A protein surface that mixes oily patches with charges of both signs is awkward to bind. Oily side chains need a snug fit, while charged ones need partners of the opposite sign. The target here, the bacterial ribosomal protein bL9, has such a surface, and the binder is a 71-residue minibinder. Structures and outcomes alike are computed, not measured, so any predicted effect on binding may be mistaken.

Target, bL9: MKVILIKDVKSFGKAGELVNAKTGYARNFLIPNGLAKEATKENLEIWEKEQAELKRIEAENIKNAKELKETLEKLEVVIKTKTGNGDKLFGSITSQDISDALKKQHKIEIDKRKIELKENIKSLCTLTVPVRVYPEIVATVKVSIEKE

Starting binder: GEAAEEASREALRALRSFSGRFLFASEEQLQRTFREALRAIRRAGRLGSSRADFYELVLERQYRRQLRVFQ

Backbone model:
Amino acid sequence: MKVILIKDVKSFGKAGELVNAKTGYARNFLIPNGLAKEATKENLEIWEKEQAELKRIEAENIKNAKELKETLEKLEVVIKTKTGNGDKLFGSITSQDISDALKKQHKIEIDKRKIELKENIKSLCTLTVPVRVYPEIVATVKVSIEKE
Amino acid sequence: GEAAEEASREALRALRSFSGRFLFASEEQLQRTFREALRAIRRAGRLGSSRADFYELVLERQYRRQLRVFQ
């Protein structure tokens, strides 16, 4: 019989899925334990409307993430620091430093773990740094490390 | 009743605040905000809200997607 899962069921399906289950499993386990409901005509109509609403919510979140990406890609983050010999820094610039600069200079809060810096920056330079705004959406942010 | 409707509106507000927020400053902030929204949704469910199961589904989907950014 077809059921709509209310909660995740290990090795069977995820919450919100329409799945086919053996009648005994559905009637004696899934439904009595509040893990699923029968896919009646009424429940399917509600389920279909809910699936459409979920799609609209995700589309809106993707749209908002793309707008933030566009904003970030127009910015320049300037980090002024002291150097040792030539262009070498005394220390390095980390994802935390870039996160702090984004907040201070542009009032944009981005967790350092979203800043995909492969190596700490050890010299004066200008580079683009990937920032993962949303799972499938990555902004590239211009970062300039300049002599103080 | 009236209590259920008010709790359902509070749950929806908490869900909208979480779902519309795709920038969390930390994983801890993400988890705290998730728990706050979940608590409001589950209270609405206990009070008879017919939308609580759906609100919880939306919250869990957005939480899972946001959590991936920290992993």
């Amino acid at each position: 019989m077809k059921v709509i899962l209310i909660k995740d069921v290990k090795s069977f399906g995820k919450a919100g899925e329409l799945v086919n289950a053996k009648t005994g499993y559905a009637r004696n386990f899934l439904i009595p334990n509040g893990l699923a409901k029968e896919a009646t005509k009424e429940n399917l109509e509600i389920w279909e409307k809910e699936q459409a609403e979920l799609k609209r919510i995700e589309a809106e979140n993707i749209k908002n993430a793309k707008e933030l990406k566009e904003t970030l890609e127009k910015l320049e983050v300037v980090i002024k620091t002291k150097t040792g010999n030539g262009d070498k820094l005394f220390g390095s610039i980390t994802s935390q430093d870039i996160s702090d600069a984004l907040k201070k200079q542009h009032k944009i809060e981005i967790d350092k773990r979203k800043i995909e810096l492969k190596e700490n920056i050890k010299s004066l330079c200008t580079l683009t740094v990937p920032v993962r705004v949303y799972p499938e959406i990555v902004a590239t942010v211009k970062v300039s490390i300049e002599k103080e | 009743g009236e209590a259920a409707e008010e709790a359902s509106r509070e749950a929806l507000r908490a869900l909208r605040s979480f779902s519309g927020r795709f920038l969390f400053a930390s994983e801890e902030q993400l988890q705290r905000t998730f728990r706050e929204a979940l608590r409001a949704i589950r209270r609405a469910g206990r009070l008879g809200s017919s939308r609580a199961d759906f609100y919880e589904l939306v919250l869990e989907r957005q939480y899972r997607r946001q959590l991936r950014v920290f992993q």

The target site centers on a helix where acidic E50, E53 and E58 sit among greasy L54, I57, A65 and L68. Beside it lie a strand with R132, V133 and Y134, and a loop region where acidic E109 and D111 neighbor basic R113 and K114. The binder covers the target's helix mostly with its own third helix, residues 51 to 69, helped by F22, L23 and the tail residue F70. This starting design is the first parent.

The first variant is R65K. In the parent, R65 on helix 3 lies against the target's E58 and P135 and forms salt bridges with E58 and E136. The variant is a poorer predicted binder, so the parent stays. The model gives no reliable placement for K65. Lysine keeps the positive charge, so charge alone doesn't explain the drop.

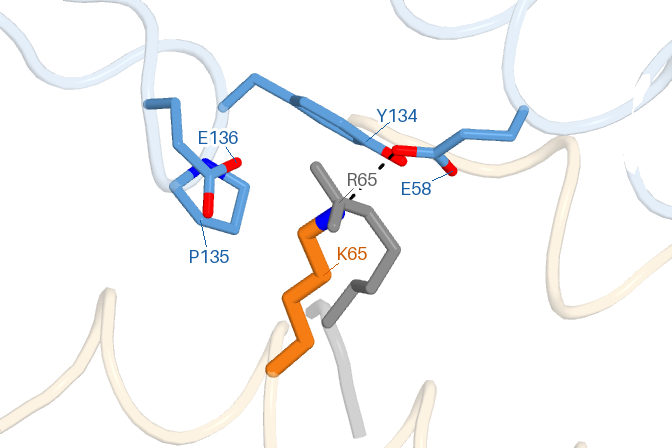
R65K, with the old side chain in gray, the new one in orange and the target's E58, Y134, P135 and E136 in blue. Dashes in these pictures mark polar contacts in a single prediction; a bond that most other predictions lack is treated as absent in the text.

Next come four substitutions together: G20H, E27D, F54N and F70D. G20 only grazes the target's N61, and E27 forms a salt bridge with R113. F54 rests on E50, E53 and L54, while F70 covers D111, R113 and K114. Predicted affinity falls sharply, and the parent is kept. No trustworthy interface is modelled, so the blame can't be divided, though two aromatic contacts are replaced by small polar or charged groups, which probably hurts.

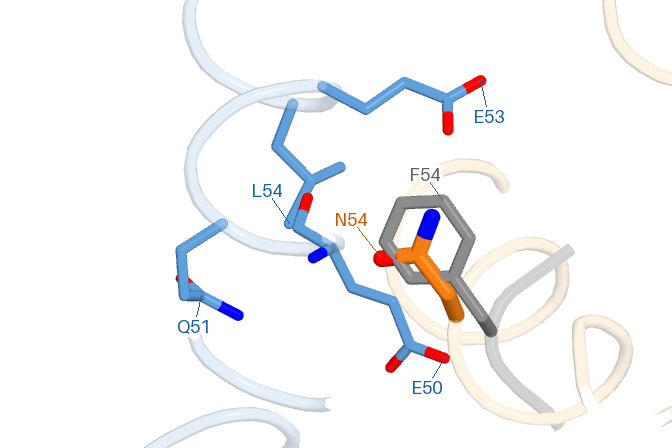
F54N, shown with the target's E50, Q51, E53 and L54.

F70E changes the tail position alone. The parent's F70 lies across the target's D111, R113 and K114. The result is a predicted loss, and the parent stands. The new side chain has no dependable modelled position. Glutamate could in principle attract R113 and K114, but it gives up the broad aromatic face, and that is the likelier cost.

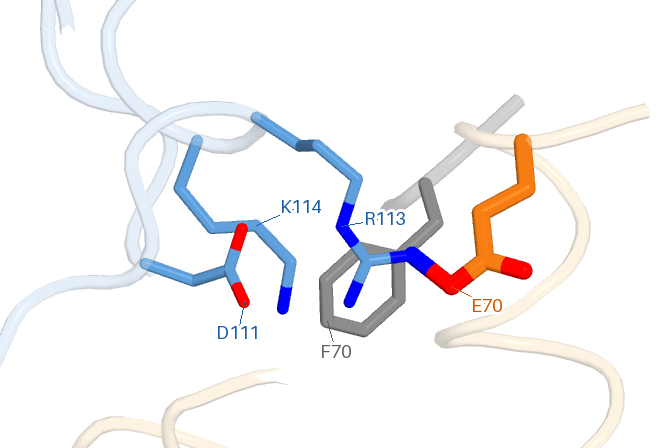
F70E, shown with the target's D111, R113 and K114.

Another variant combines L23F, A25D, F54M and Q62M. L23 sits against the target's L68, A25 lightly brushes E109 and D111, F54 covers E50, E53 and L54, and Q62 hydrogen-bonds with E58, N61 and Y134. This variant is far inferior by the score, and the parent remains. The new contacts can't be read with confidence. One plausible problem is A25D, which puts a negative charge near two target acids, but the four changes aren't separated.

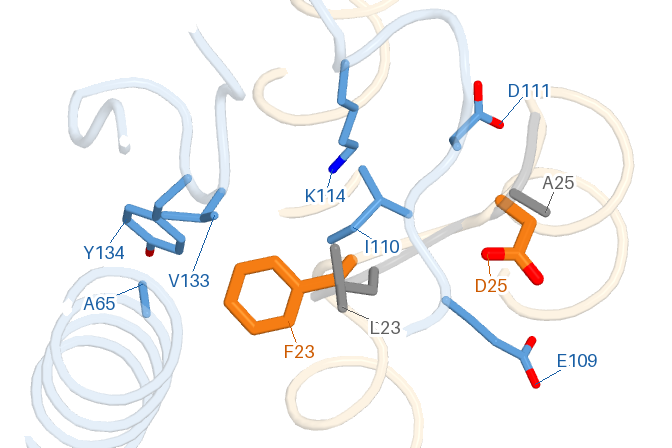
L23F and A25D, shown with the target's A65, E109, I110, D111, K114, V133 and Y134.

F24T is a single substitution in the loop after helix 1. F24 has only slight contact with the target's D111 and K114. The variant is a far better predicted binder and becomes the new parent. T24 itself touches L68, E109 and K114 only lightly, but its neighbors resettle: F22 now reaches N61, and L23 lies on N64 and A65. Some contacts go, including F22 with V133. A small polar residue may simply suit this charged edge better than a large greasy ring, though the contacts don't fully explain so large a gain.

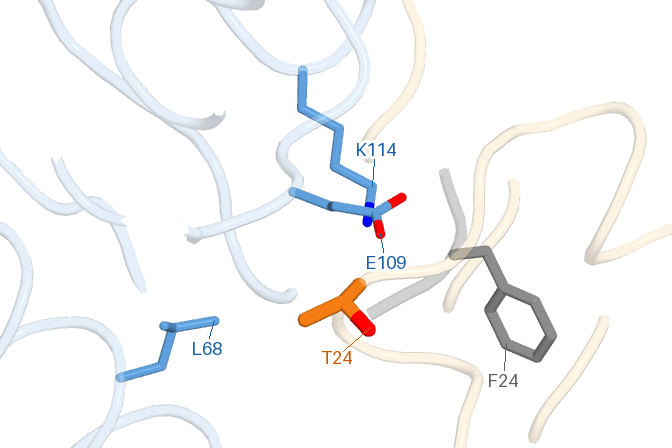
F24T, with the old binder laid onto the new pose and the target's L68, E109 and K114 in blue.

V69M tests a position near the end of helix 3. V69 nestles against the target's K114, R132, Y134 and P135. Predicted binding is reduced, so F24T remains the parent. M69 keeps all those contacts and adds V133, yet other links disappear: Q66 loses its hydrogen bond to the backbone of V133, and E27's backbone loses its bond to D111. The longer side chain may be more than this spot can take without disturbing its neighbors.

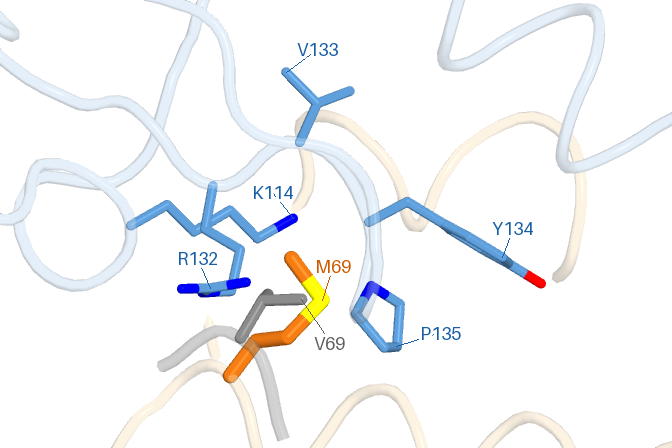
V69M, shown with the target's K114, R132, V133, Y134 and P135.

The following variant carries S26K, F54H, R61F and F70M. S26 skims the target's D111, and R61 makes light contact with A15 and L54. F54 covers E50, E53 and L54, and F70 covers D111, R113 and K114. There is a large predicted loss, and the parent is unchanged. With no dependable pose, the contacts can't say which change matters most. Two phenylalanines that cover the target have gone, a reasonable suspect.

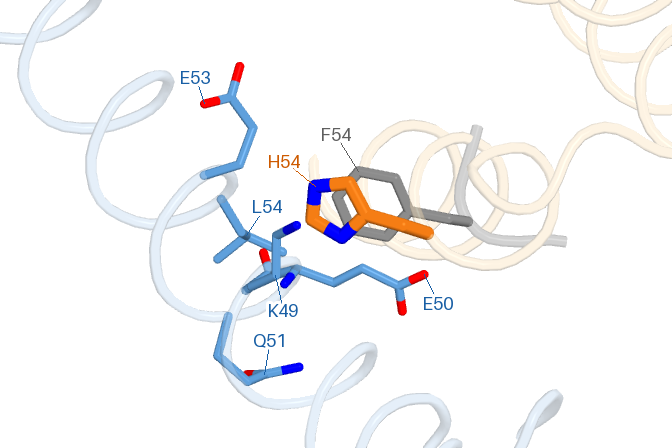
F54H, shown with the target's K49, E50, Q51, E53 and L54.

V58F, R64Y, R65Y and F70D are then made together. V58 touches the target's I57, R64 forms a salt bridge with D8, R65 pairs with E58 and E136 while resting on P135, and F70 covers D111, R113 and K114. By the score, the variant is far inferior to the parent, which is retained. The binder shifts on the target. F58 meets Q51 and L54, Y64 finds no lasting partner, Y65 keeps only P135, and D70 scarcely reaches R113 and K114. Tyrosine can't replace arginine's positive charge, so the lost salt bridges probably contribute.

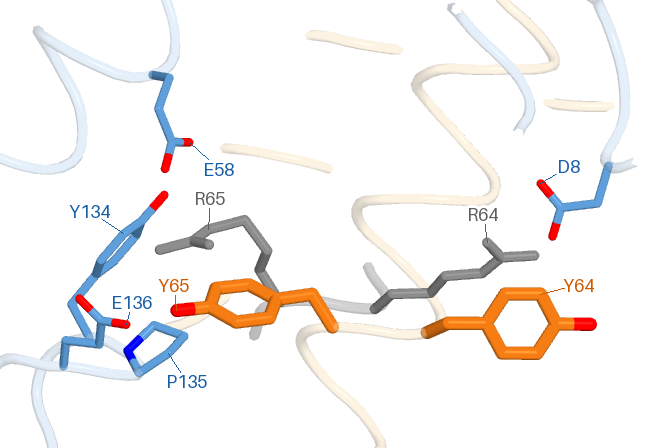
R65Y and R64Y, shown with the target's D8, E58, Y134, P135 and E136.

R65Y appears again, now with Q66M, V69I and F70E. R65 forms salt bridges with the target's E58 and E136, and Q66 hydrogen-bonds to the backbone of V133. V69 lies against K114, R132, Y134 and P135, and F70 against D111, R113 and K114. Predicted affinity drops a long way, and the parent holds. The pose moves: Y65 rests on Y134 and P135, M66 makes only glancing contact with Y134 and P135, and I69 and E70 hold nothing consistently. Losing charge pairs and a polar bond at once is a likely part of the cost.

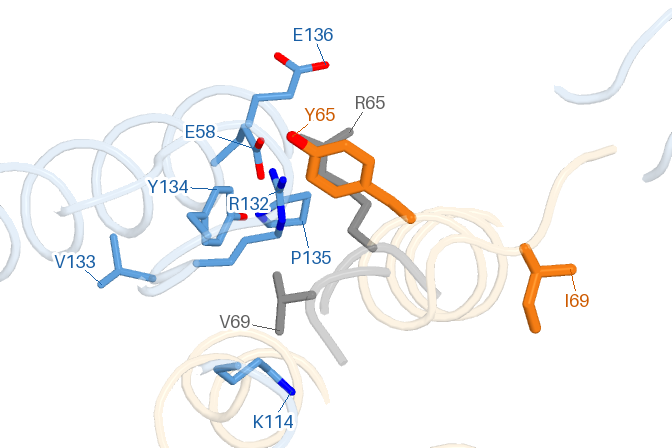
R65Y and V69I, shown with the target's E58, K114, R132, V133, Y134, P135 and E136.

L23V, A25W, R51K and Q66L form the next set. L23 sits on the target's N64, A65 and Y134, and its backbone bonds to K114, as does A25's. R51 forms salt bridges with E50 and E53, and Q66 hydrogen-bonds to the backbone of V133. This is a poorer predicted binder, and the parent stays. V23 keeps A65 and its backbone bond, and W25 keeps its bond too. K51, however, ends up near the target's like-charged K49, and L66 trades its hydrogen bond for contact with Y134 and P135. The lost charge pairing at 51 may matter, but the whole pose also shifts.

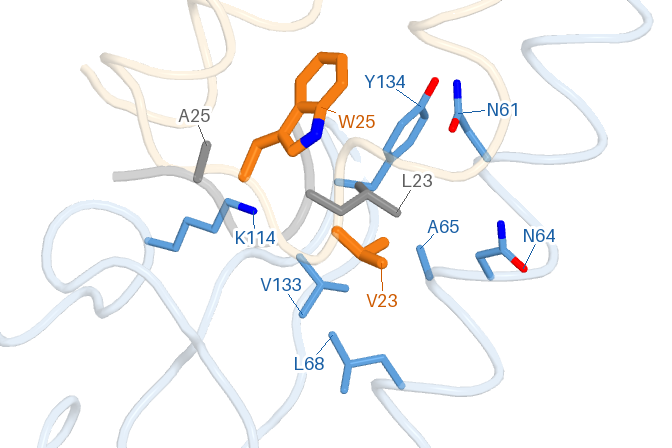
L23V and A25W, shown with the target's N61, N64, A65, L68, K114, V133 and Y134.

R68E reverses a charge on helix 3, where R68 lies against the target's P135. Predicted binding is essentially unchanged, and the parent is kept. E68 still rests on P135. Since proline is uncharged, the sign of the charge may count for little here.

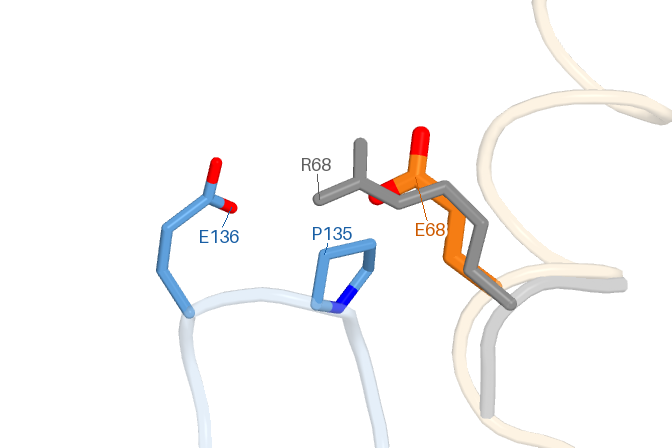
R68E, shown with the target's P135 and E136.

A25G trims a loop residue whose backbone bonds to the target's K114. The score barely distinguishes variant from parent, so the parent is retained. G25's backbone bonds with that of E109 instead. One backbone bond replacing another would fit the flat result.

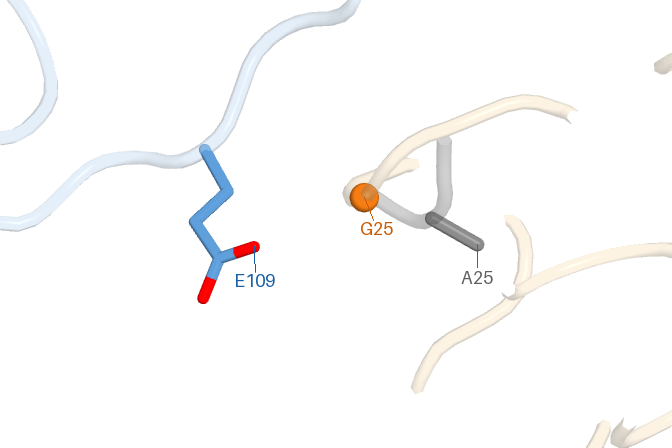
A25G, shown with the target's E109.

F54W changes only the residue that covers the target's E50, E53 and L54. It brings a large predicted loss, and the parent remains. W54 moves to a different patch, I4, I6, K37, N43, I46 and W47, keeping only E50 from before, while R51 loses its salt bridge with E53. The larger ring system probably doesn't fit where phenylalanine did.

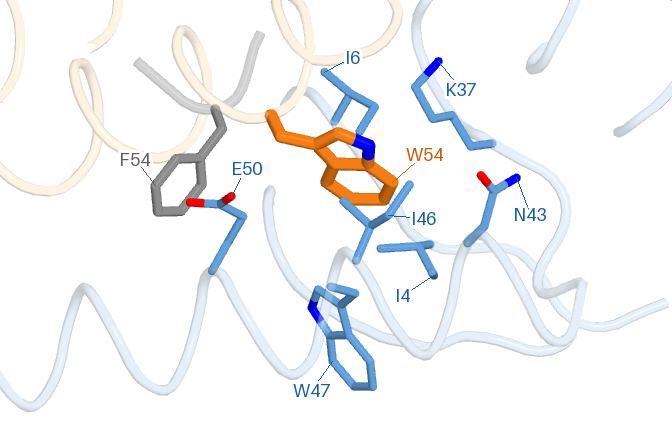
F54W, shown with the target's I4, I6, K37, N43, I46, W47 and E50.

F54L takes the same position the other way in size, again starting from F54 on the target's E50, E53 and L54. The variant is a much poorer predicted binder, and the parent stands. L54 of the binder touches only E50, and R51 again loses E53. Leucine is greasy but smaller and not aromatic, so it likely fills the space less well.

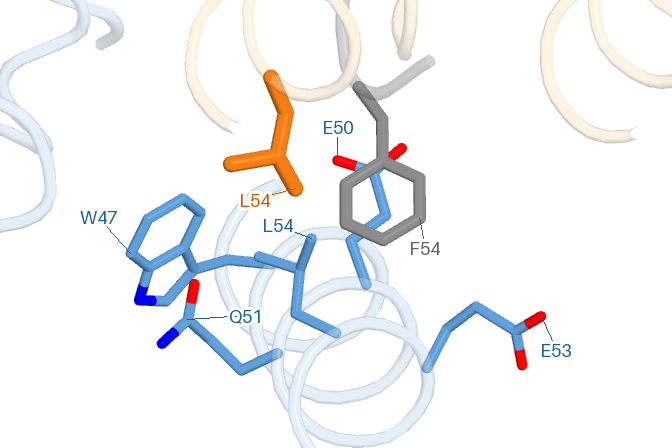
F54L, shown with the target's W47, E50, Q51, E53 and L54.

F22M, E27L, L57R and R65K come as a group. F22 touches the target's N61 and Y134. E27 pairs with R113, and its backbone bonds to D111. L57 sits on A15, G16 and L54, and R65 has its salt bridges with E58 and E136. The variant is a better predicted binder and becomes the new parent. M22 keeps N61, L27 lies on R113 and keeps the backbone bond, and K65 keeps E58 but not E136. R57 gains a salt bridge with E50, an attractive match of opposite charges, though no single change can claim the gain.

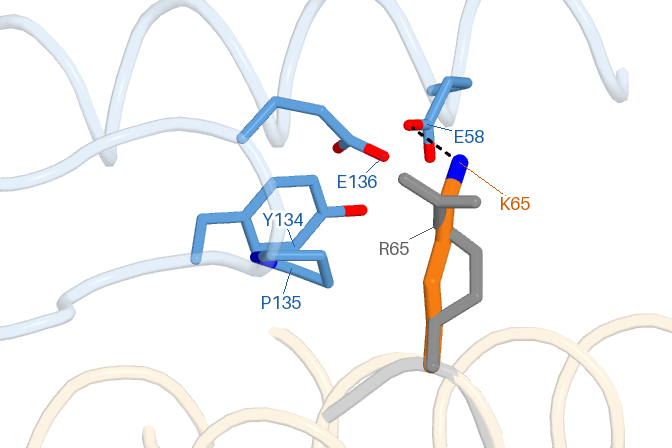
R65K, shown with the target's E58, Y134, P135 and E136.

L27A, E28Q, R51Q and R68K are made on this new parent. L27 lies on the target's R113, with its backbone bonded to D111. E28 pairs with R113 despite sitting near like-charged D111, R51 pairs with E53, and R68 rests on P135. Predicted binding is reduced, and the parent is kept. A27 retains only the backbone bond, Q28 and Q51 hold no lasting contact, and K68 just grazes P135. Glutamine is neutral, so two salt bridges vanish, a likely but unisolated cause.

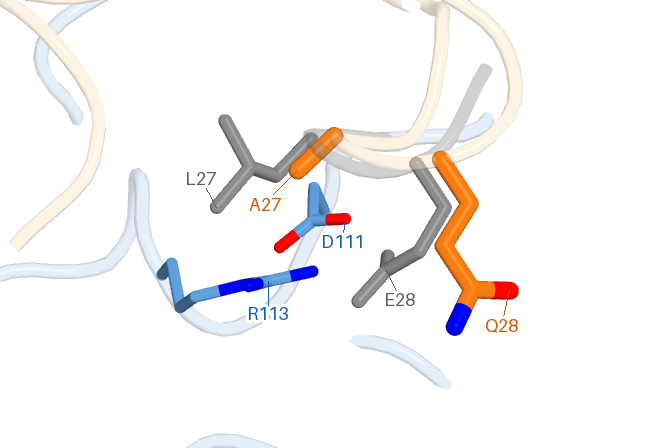
L27A and E28Q, shown with the target's D111 and R113.

The overall best is therefore the design carrying F24T, F22M, E27L, L57R and R65K, predicted to be far better than the start.

Final binder: GEAAEEASREALRALRSFSGRMLTASLEQLQRTFREALRAIRRAGRLGSSRADFYERVLERQYRKQLRVFQ

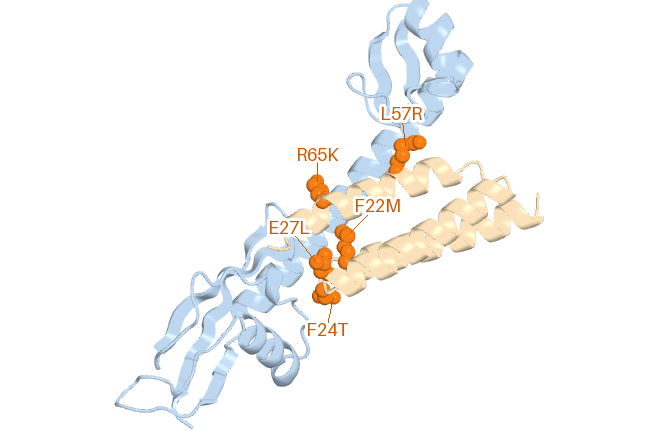
The whole final complex, with the target in pale blue, the binder in pale orange and the side chains that differ from the start as orange spheres.

What does this target want from a binder? The predictions favor phenylalanine at 54, against the target's E50, E53 and L54. Tryptophan and leucine each cost a lot alone, and asparagine, methionine and histidine appear only in losing groups. They also favor phenylalanine at 70, over D111, R113 and K114: glutamate is worse alone, and no group that replaces F70 wins. Valine suits 69, where methionine is worse alone and isoleucine sits in a losing group.

Around these, the acidic helix appears to welcome positive charge: arginine at 51 facing E53, arginine at 57 facing E50, and arginine or lysine at 65 facing E58. The choice at 65 seems to depend on context, since lysine loses alone in the starting design but belongs to the later winning group. Glutamine at 66, bonding to V133's backbone, and glutamate at 28, facing R113, also look worth keeping, though both were tested only in groups.

At 24, a small polar threonine is strongly preferred to phenylalanine, the clearest single gain. Positions 25 and 68 tolerate glycine and glutamate respectively, so they offer freedom rather than grip. The main things to avoid are resizing F54, replacing F70 with an acid, and giving up charge pairs along the target's helix.